# Tuning a minibinder against a bacterial transcriptional regulator

The target was the C-terminal domain of a transcriptional regulatory protein from Eubacteriales.

Target sequence: MRYYKNLSIDESNRTVKKEGQSIHLTAMEYQLFVTLLDHSGRVCSRNLLLSSAWHITTPIQTRTVDVHIAKLRKKLDLGQNDLKTVTRQGYALSG

The site spanned helices and their neighboring loops. It included the target's H24 to Q31, W54, the P59 to T64 loop, and a helical stretch from D66 to K75 that mixed charged and nonpolar side chains.

The binder was an 86-residue helical miniprotein, initially with no reliable placement on the target.

Starting sequence: SESEEDLIEDLEDIYEFFEELVKAGSAEEIKEYLELDLEDLLDMARFFGQQIKRTENEKIKELFEKLREVFIKMAEIEEEYEREQQ

This is the structural model for those sequences.
Amino acid sequence: MRYYKNLSIDESNRTVKKEGQSIHLTAMEYQLFVTLLDHSGRVCSRNLLLSSAWHITTPIQTRTVDVHIAKLRKKLDLGQNDLKTVTRQGYALSG
Amino acid sequence: SESEEDLIEDLEDIYEFFEELVKAGSAEEIKEYLELDLEDLLDMARFFGQQIKRTENEKIKELFEKLREVFIKMAEIEEEYEREQQ
Repeated sequence: MRYYKNLSIDESNRTVKKEGQSIHLTAMEYQLFVTLLDHSGRVCSRNLLLSSAWHITTPIQTRTVDVHIAKLRKKLDLGQNDLKTVTRQGYALSG
Repeated sequence: SESEEDLIEDLEDIYEFFEELVKAGSAEEIKEYLELDLEDLLDMARFFGQQIKRTENEKIKELFEKLREVFIKMAEIEEEYEREQQ
């Protein structure tokens, strides 16, 4: 069981809850979030996120990551202070 | 990993999310969730269009076409917003 702010992550069944309420993530959204969580406090480049969360069939454009980040922010209710955009570098979950 | 079923679910979620933002027609609301400028939005639309040719799955083709159209609409909203700010 892992935690990030008011989220709990059960890695055994790949579920995320916010204050006890289950939040549905697609497989790619879950893997993207776990990748960010594994690098918490550090910037994850778009390429790192692509290679970690997608089994890359070429070519997935790196900007696909931006679309999924927007979806994660909405589903997990994470603002810019939580899931940060680092201009020209990528994304980070704040520590 | 990316099975076709996982990809379909993901593309459907993305389409539905951004289609709702497009219906609202607000550049500010789109920017709250997606930090892409006009050129980036057009690049994403181009990317989705290129993916249509790279799959034989008809449902995936349909979803990529829908995503292409949604990103073109978002680009139109952003372009109008930028024009009004100048």

A script chose changes to the best design so far, called the parent sequence. Plausible as they may look, all structures and binding effects here were computed, not measured.

## Design 1: position 17

The first change was F to V at position 17, in the binder's first helix, where no contacts could yet be assigned. It was predicted to destabilize the complex. The smaller side chain brought no dependable pose, leaving the cause unclear, and the parent stayed.

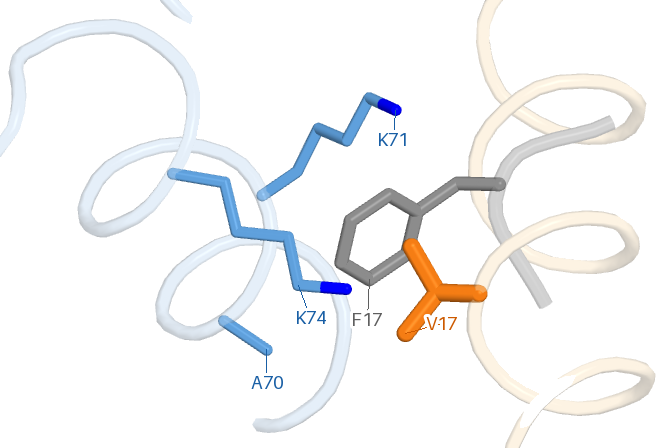
F to V at position 17 with the target's A70, K71 and K74; close-ups show old side chains in gray, new ones in orange and target residues in blue. Each close-up shows one of several predicted models, with close polar atoms joined by dashes; a bond that most other predictions lack is treated as absent in the text.

## Design 2: positions 7, 33 and 47

This design combined L to R at position 7, Y to F at position 33 and F to M at position 47, one in each of the first three helices. None had known partners. Carrying these changes, the binder was expected to bind worse than the parent. Its placement remained uncertain, and all three were dropped.

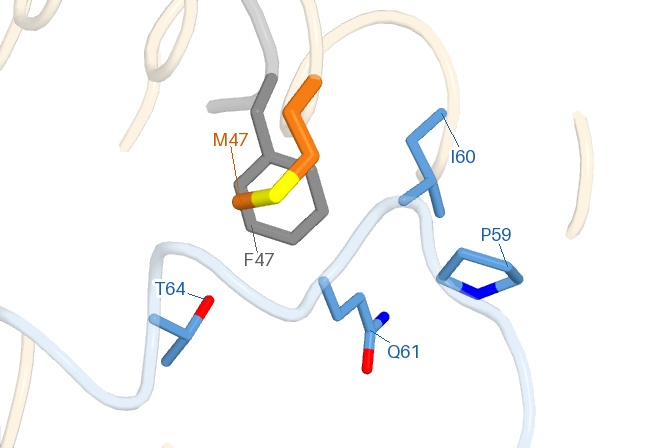
F to M at position 47 with the target's P59, I60, Q61 and T64.

## Design 3: positions 1, 17 and 33

Next came S to H at position 1, F to K at position 17 and Y to W at position 33, all without established contacts. Against the parent, the variant lost on predicted affinity and was discarded. No trustworthy interface emerged to explain why.

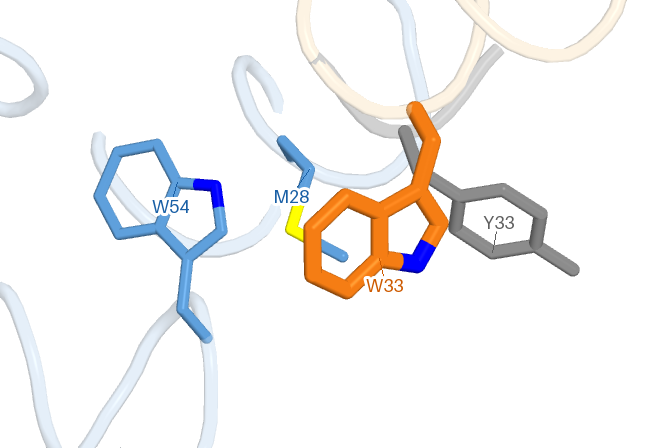
Y to W at position 33 with the target's M28 and W54, the old binder overlaid on the new pose.

## Design 4: position 35

E to Y at position 35 replaced a loop acid, its partners unknown, with an aromatic ring. The modelled stability of the complex was about unchanged. The binder still lacked a settled pose, and E35 stayed.

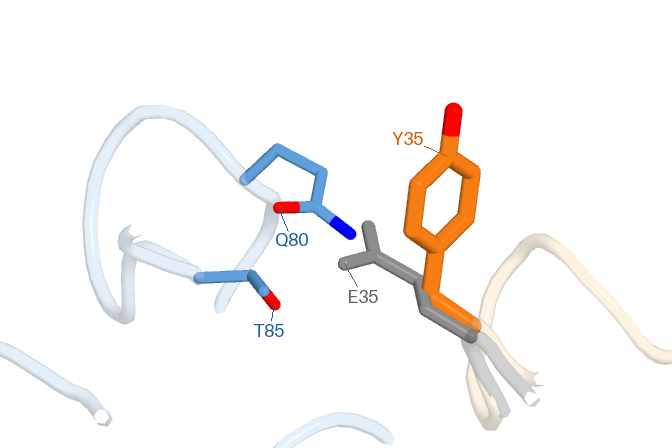
E to Y at position 35 with the target's Q80 and T85.

## Design 5: positions 9, 43 and 44

E to Q at position 9, D to K at position 43 and M to R at position 44 made the first and third helices more positive. The old residues had no assignable contacts. With these changes, the binder was predicted to bind worse. Without a credible pose, charge could not be confirmed as the cause. None was kept.

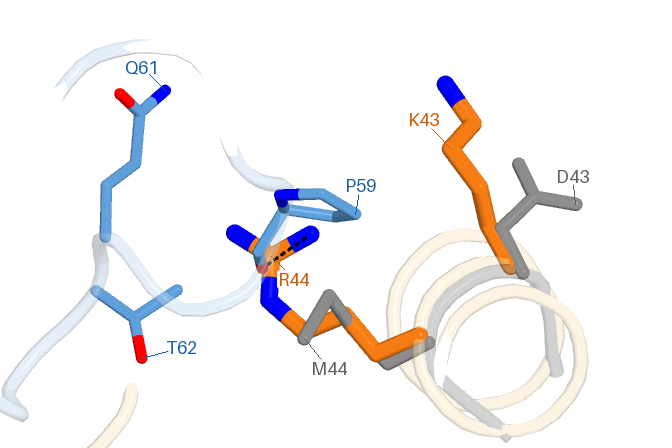
M to R at position 44 and D to K at position 43 with the target's P59, Q61 and T62, the old binder overlaid on the new pose.

## Design 6: positions 1, 13 and 17

Still without defined contacts, the parent received S to A at position 1, D to E at position 13 and F to R at position 17. The variant lost on computed affinity and was set aside, its placement unresolved. Every design replacing F17 had fared worse, hinting that the ring mattered, though only valine was tested alone.

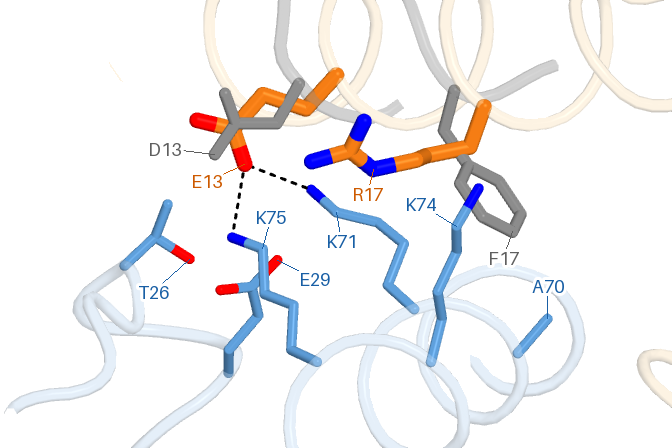
D to E at position 13 and F to R at position 17 with the target's T26, E29, A70, K71, K74 and K75.

## Design 7: positions 10 and 34

D to N at position 10 removed a charge from the first helix, and L to Y at position 34 enlarged a side chain in the second. Neither had identifiable partners. Together they were predicted to destabilize the complex. There was again no firm pose to interpret, and the parent stood.

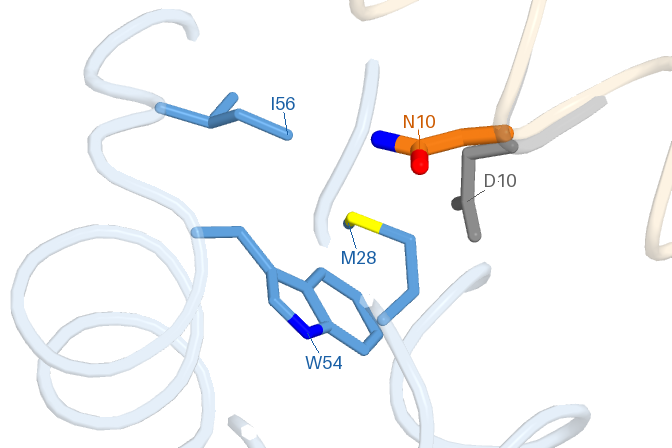
D to N at position 10 with the target's M28, W54 and I56, the old binder overlaid on the new pose.

## Design 8: positions 2, 33 and 44

This design made three changes where contacts were still undefined: E to F at position 2 in the N-terminal loop, Y to A at position 33 and M to N at position 44. Carrying them, the binder was predicted to bind better, and it became the parent.

A credible pose now appeared. F2 nestled against the target's A27, M28, Q31 and W54, while A33 grazed the target's A70 and R73. N44 lay against the target's R63 and hydrogen-bonded to its D66. A ring on a largely nonpolar patch was a plausible anchor, but this design could not separate the three contributions.

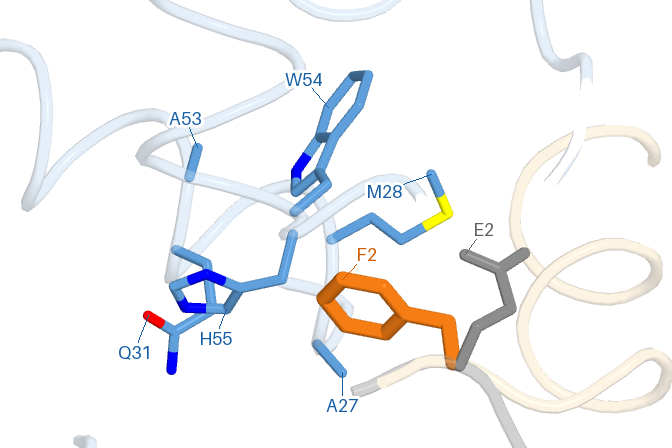
E to F at position 2 with the target's A27, M28, Q31, A53, W54 and H55.

## Design 9: position 44

N to I at position 44 replaced the third-helix amide that touched the target's R63 and D66. Against the parent, this variant won on predicted affinity by a wide margin and was carried forward.

I44 gave up the hydrogen bond and rested on the target's R63 and V67. A branched hydrocarbon probably suited valine and arginine's nonpolar stem better than an amide did. Elsewhere, the binder's E35 gained a hydrogen bond to the target's Q80, while I14 lost the target's H68 and D43 lost its salt bridge to the target's R63.

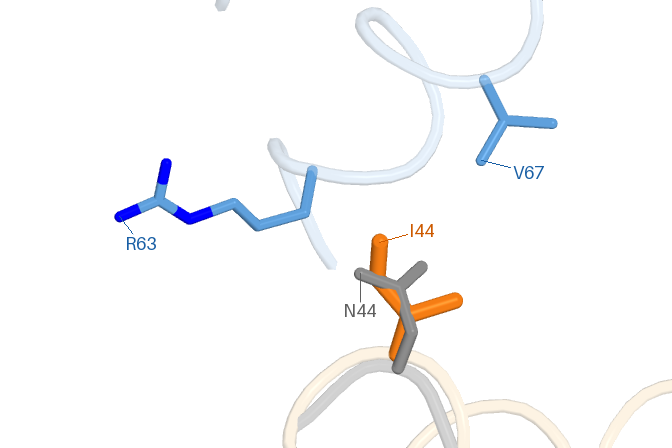
N to I at position 44 with the target's R63 and V67, the old binder overlaid on the new pose.

## Design 10: positions 2 and 35

F to L at position 2 came with E to L at position 35. F2 had covered the patch around the target's M28, while E35 had formed a salt bridge with the target's R73 and hydrogen bonds with its Q80 and T85. The pair was predicted to destabilize the complex severely and was rejected.

L2 kept only the target's M28 and W54, and L35 merely brushed its T85. Reduced nonpolar coverage, lost polar bonds or both could have been responsible.

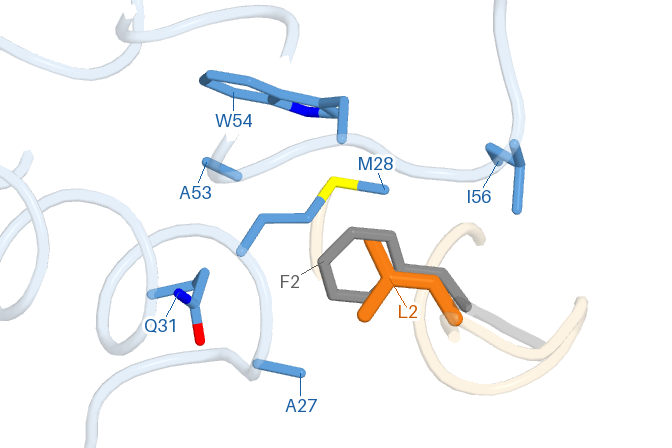
F to L at position 2 with the target's A27, M28, Q31, A53, W54 and I56.

## Design 11: position 6

D to E at position 6 lengthened a first-helix acid that sat against the target's A27. Carrying it, the binder was expected to bind better, and it became the parent.

E6 touched the same alanine, and the binder's L36 picked up the target's R63. The contacts did little to explain the gain, although glutamate's greater preference for helices may have helped.

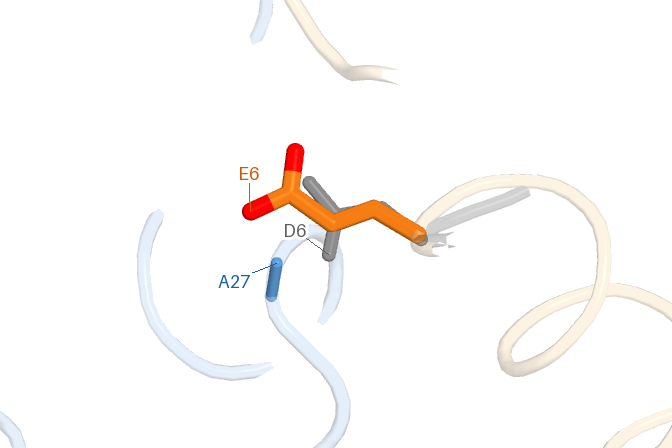
D to E at position 6 with the target's A27.

## Design 12: positions 18 and 36

F to V at position 18 shrank a first-helix residue touching the target's V67. L to R at position 36 put a charge on a loop residue touching the target's R63 and D66. The variant won on predicted affinity, and both changes were kept.

V18 had no consistent partner. R36 formed a salt bridge with the target's D66, despite lying near its positive R46. The binder's D13 and I14 settled against the target's K71, and I14 also met its H68, while the binder's D40 lost a salt bridge to the target's R63. The new charge pair or a closer fit of the first helix might have helped, but neither change was tested alone.

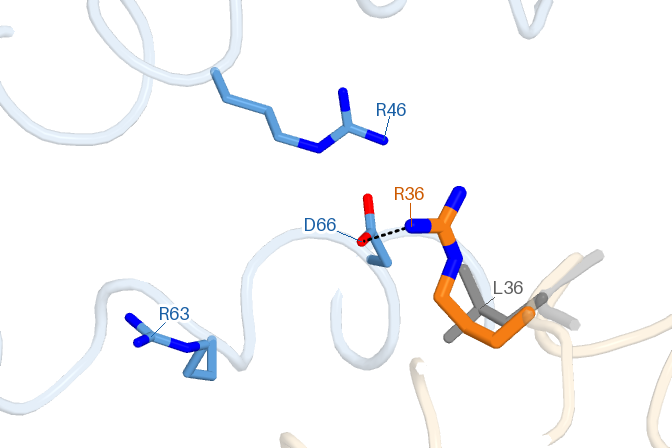
L to R at position 36 with the target's R46, R63 and D66.

## Design 13: position 2

F to L at position 2 returned on its own, replacing the ring that met the target's A27, M28, Q31 and W54. It was predicted to destabilize the complex greatly, so F2 stayed.

L2 reached only the target's M28. The binder's D10 also stopped resting on the target's T26, and a new salt bridge from the binder's E20 to the target's K74 did not compensate. Leucine was apparently too small to cover the patch.

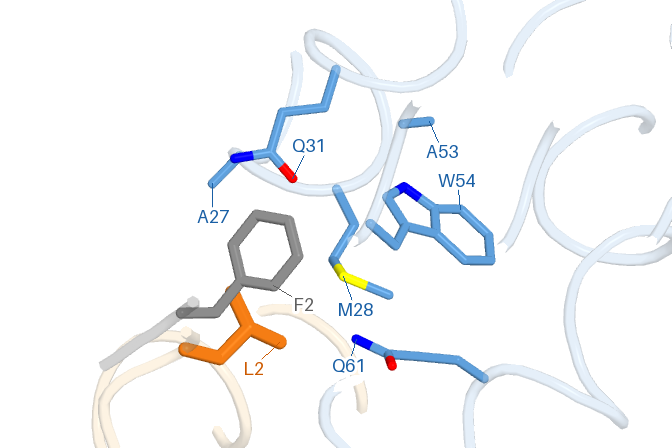
F to L at position 2 with the target's A27, M28, Q31, A53, W54 and Q61.

## Design 14: position 44

I to L at position 44 altered the branching of a residue that by now only skimmed the target's R63. Carrying it, the binder was predicted to bind about like the parent, which was retained.

L44 leaned more fully on that arginine, but the binder's D13 and F71 no longer nestled against the target's K71 and V67, respectively. The position seemed to accept either branched nonpolar shape.

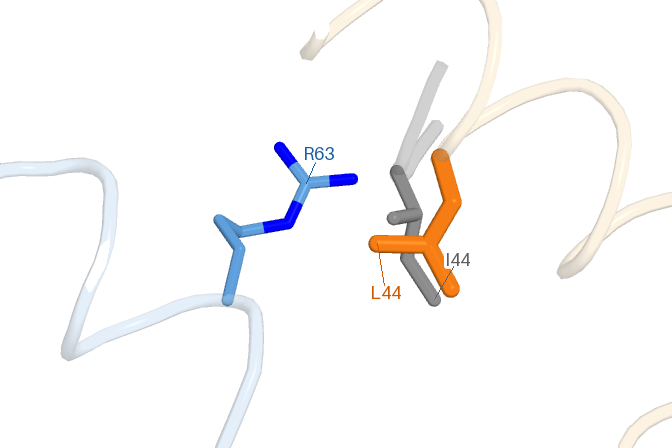
I to L at position 44 with the target's R63.

## Design 15: positions 10 and 51

D to N at position 10 was paired with Q to Y at position 51. D10 had hydrogen-bonded to the target's T26 and H68 and touched its M28, close to its negative E29. Q51, in the third helix, had only grazed the target's I60. The variant lost heavily on predicted affinity and was discarded.

The binder no longer had a reliable placement. Asparagine may have disrupted the hydrogen bonds, or tyrosine may have crowded the target's loop; the two effects could not be separated.

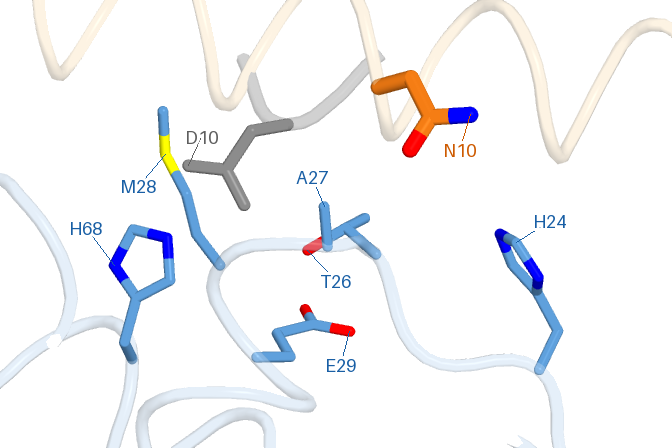
D to N at position 10 with the target's H24, T26, A27, M28, E29 and H68.

## Design 16: positions 2, 35 and 54

This design combined F to Y at position 2, E to L at position 35 and R to N at position 54. F2 had occupied its nonpolar patch, E35 had bonded to the target's R73, Q80 and T85, and the binder's R54 had lightly touched the target's P59. The changes were predicted to destabilize the complex sharply and were dropped.

The pose shifted. Y2 lay on the target's W54 and I56, L35 touched its R73 and Q80 without polar bonds, and N54 had no lasting partner. The binder's E6 and E9 lost their contacts with the target's H24, T26 and A27. Tyrosine's hydroxyl may have suited the patch poorly, but the other changes could equally have been responsible.

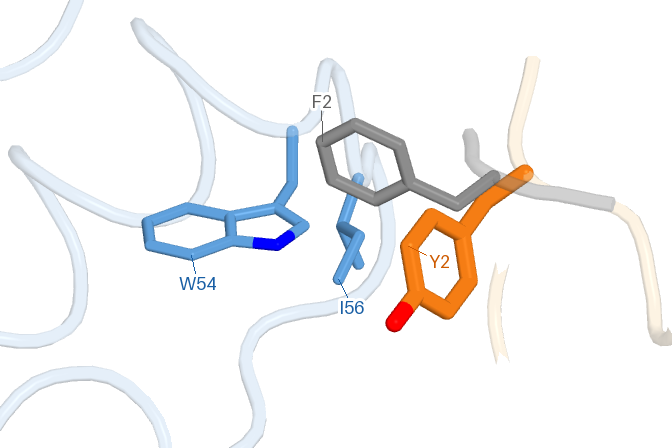
F to Y at position 2 with the target's W54 and I56, the old binder overlaid on the new pose.

## What the predictions favored

Design 12 was the best overall, with a confidently modelled interface and far better predicted binding than the start. It carried F2, E6, V18, A33, R36 and I44.

Final sequence: SFSEEELIEDLEDIYEFVEELVKAGSAEEIKEALERDLEDLLDIARFFGQQIKRTENEKIKELFEKLREVFIKMAEIEEEYEREQQ

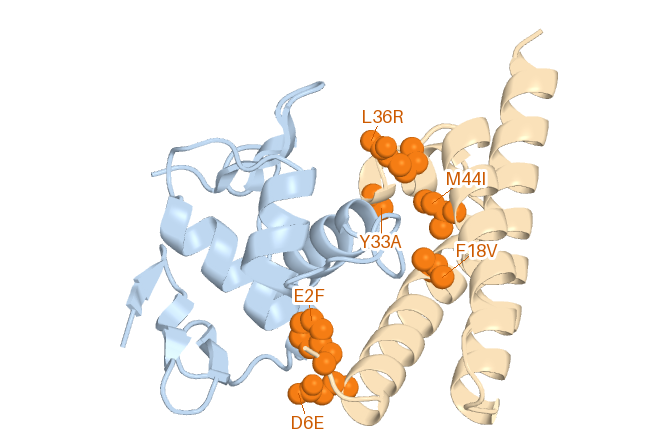
The final complex, with the target in pale blue, the binder in pale orange and side chains that differ from the start as orange spheres.

The clearest preferences were phenylalanine at position 2, covering the target's A27, M28, Q31 and W54, and isoleucine or leucine at position 44, beside its R63. Glutamate beat aspartate at position 6.

Other nonpolar support was inferred mainly from the modelled contacts. The binder's I14, L34 and F71 gathered around the target's V67, F17 lay along its A70, K71 and K74, and F47 and F48 covered its P59 to T64 loop.

Polar partners completed the interface. The binder's E9 hydrogen-bonded to the target's H24, and D10 to its T26 and H68. The binder's acidic D13, E35 and D43 paired with the target's K71 and K75, R73, and R63, respectively, while R36 paired with its D66.

The predictions argued against shrinking F2 or F17, or putting asparagine at position 44. Neutralizing D10 or E35 in the established interface also looked risky, although both were only tested there alongside other changes.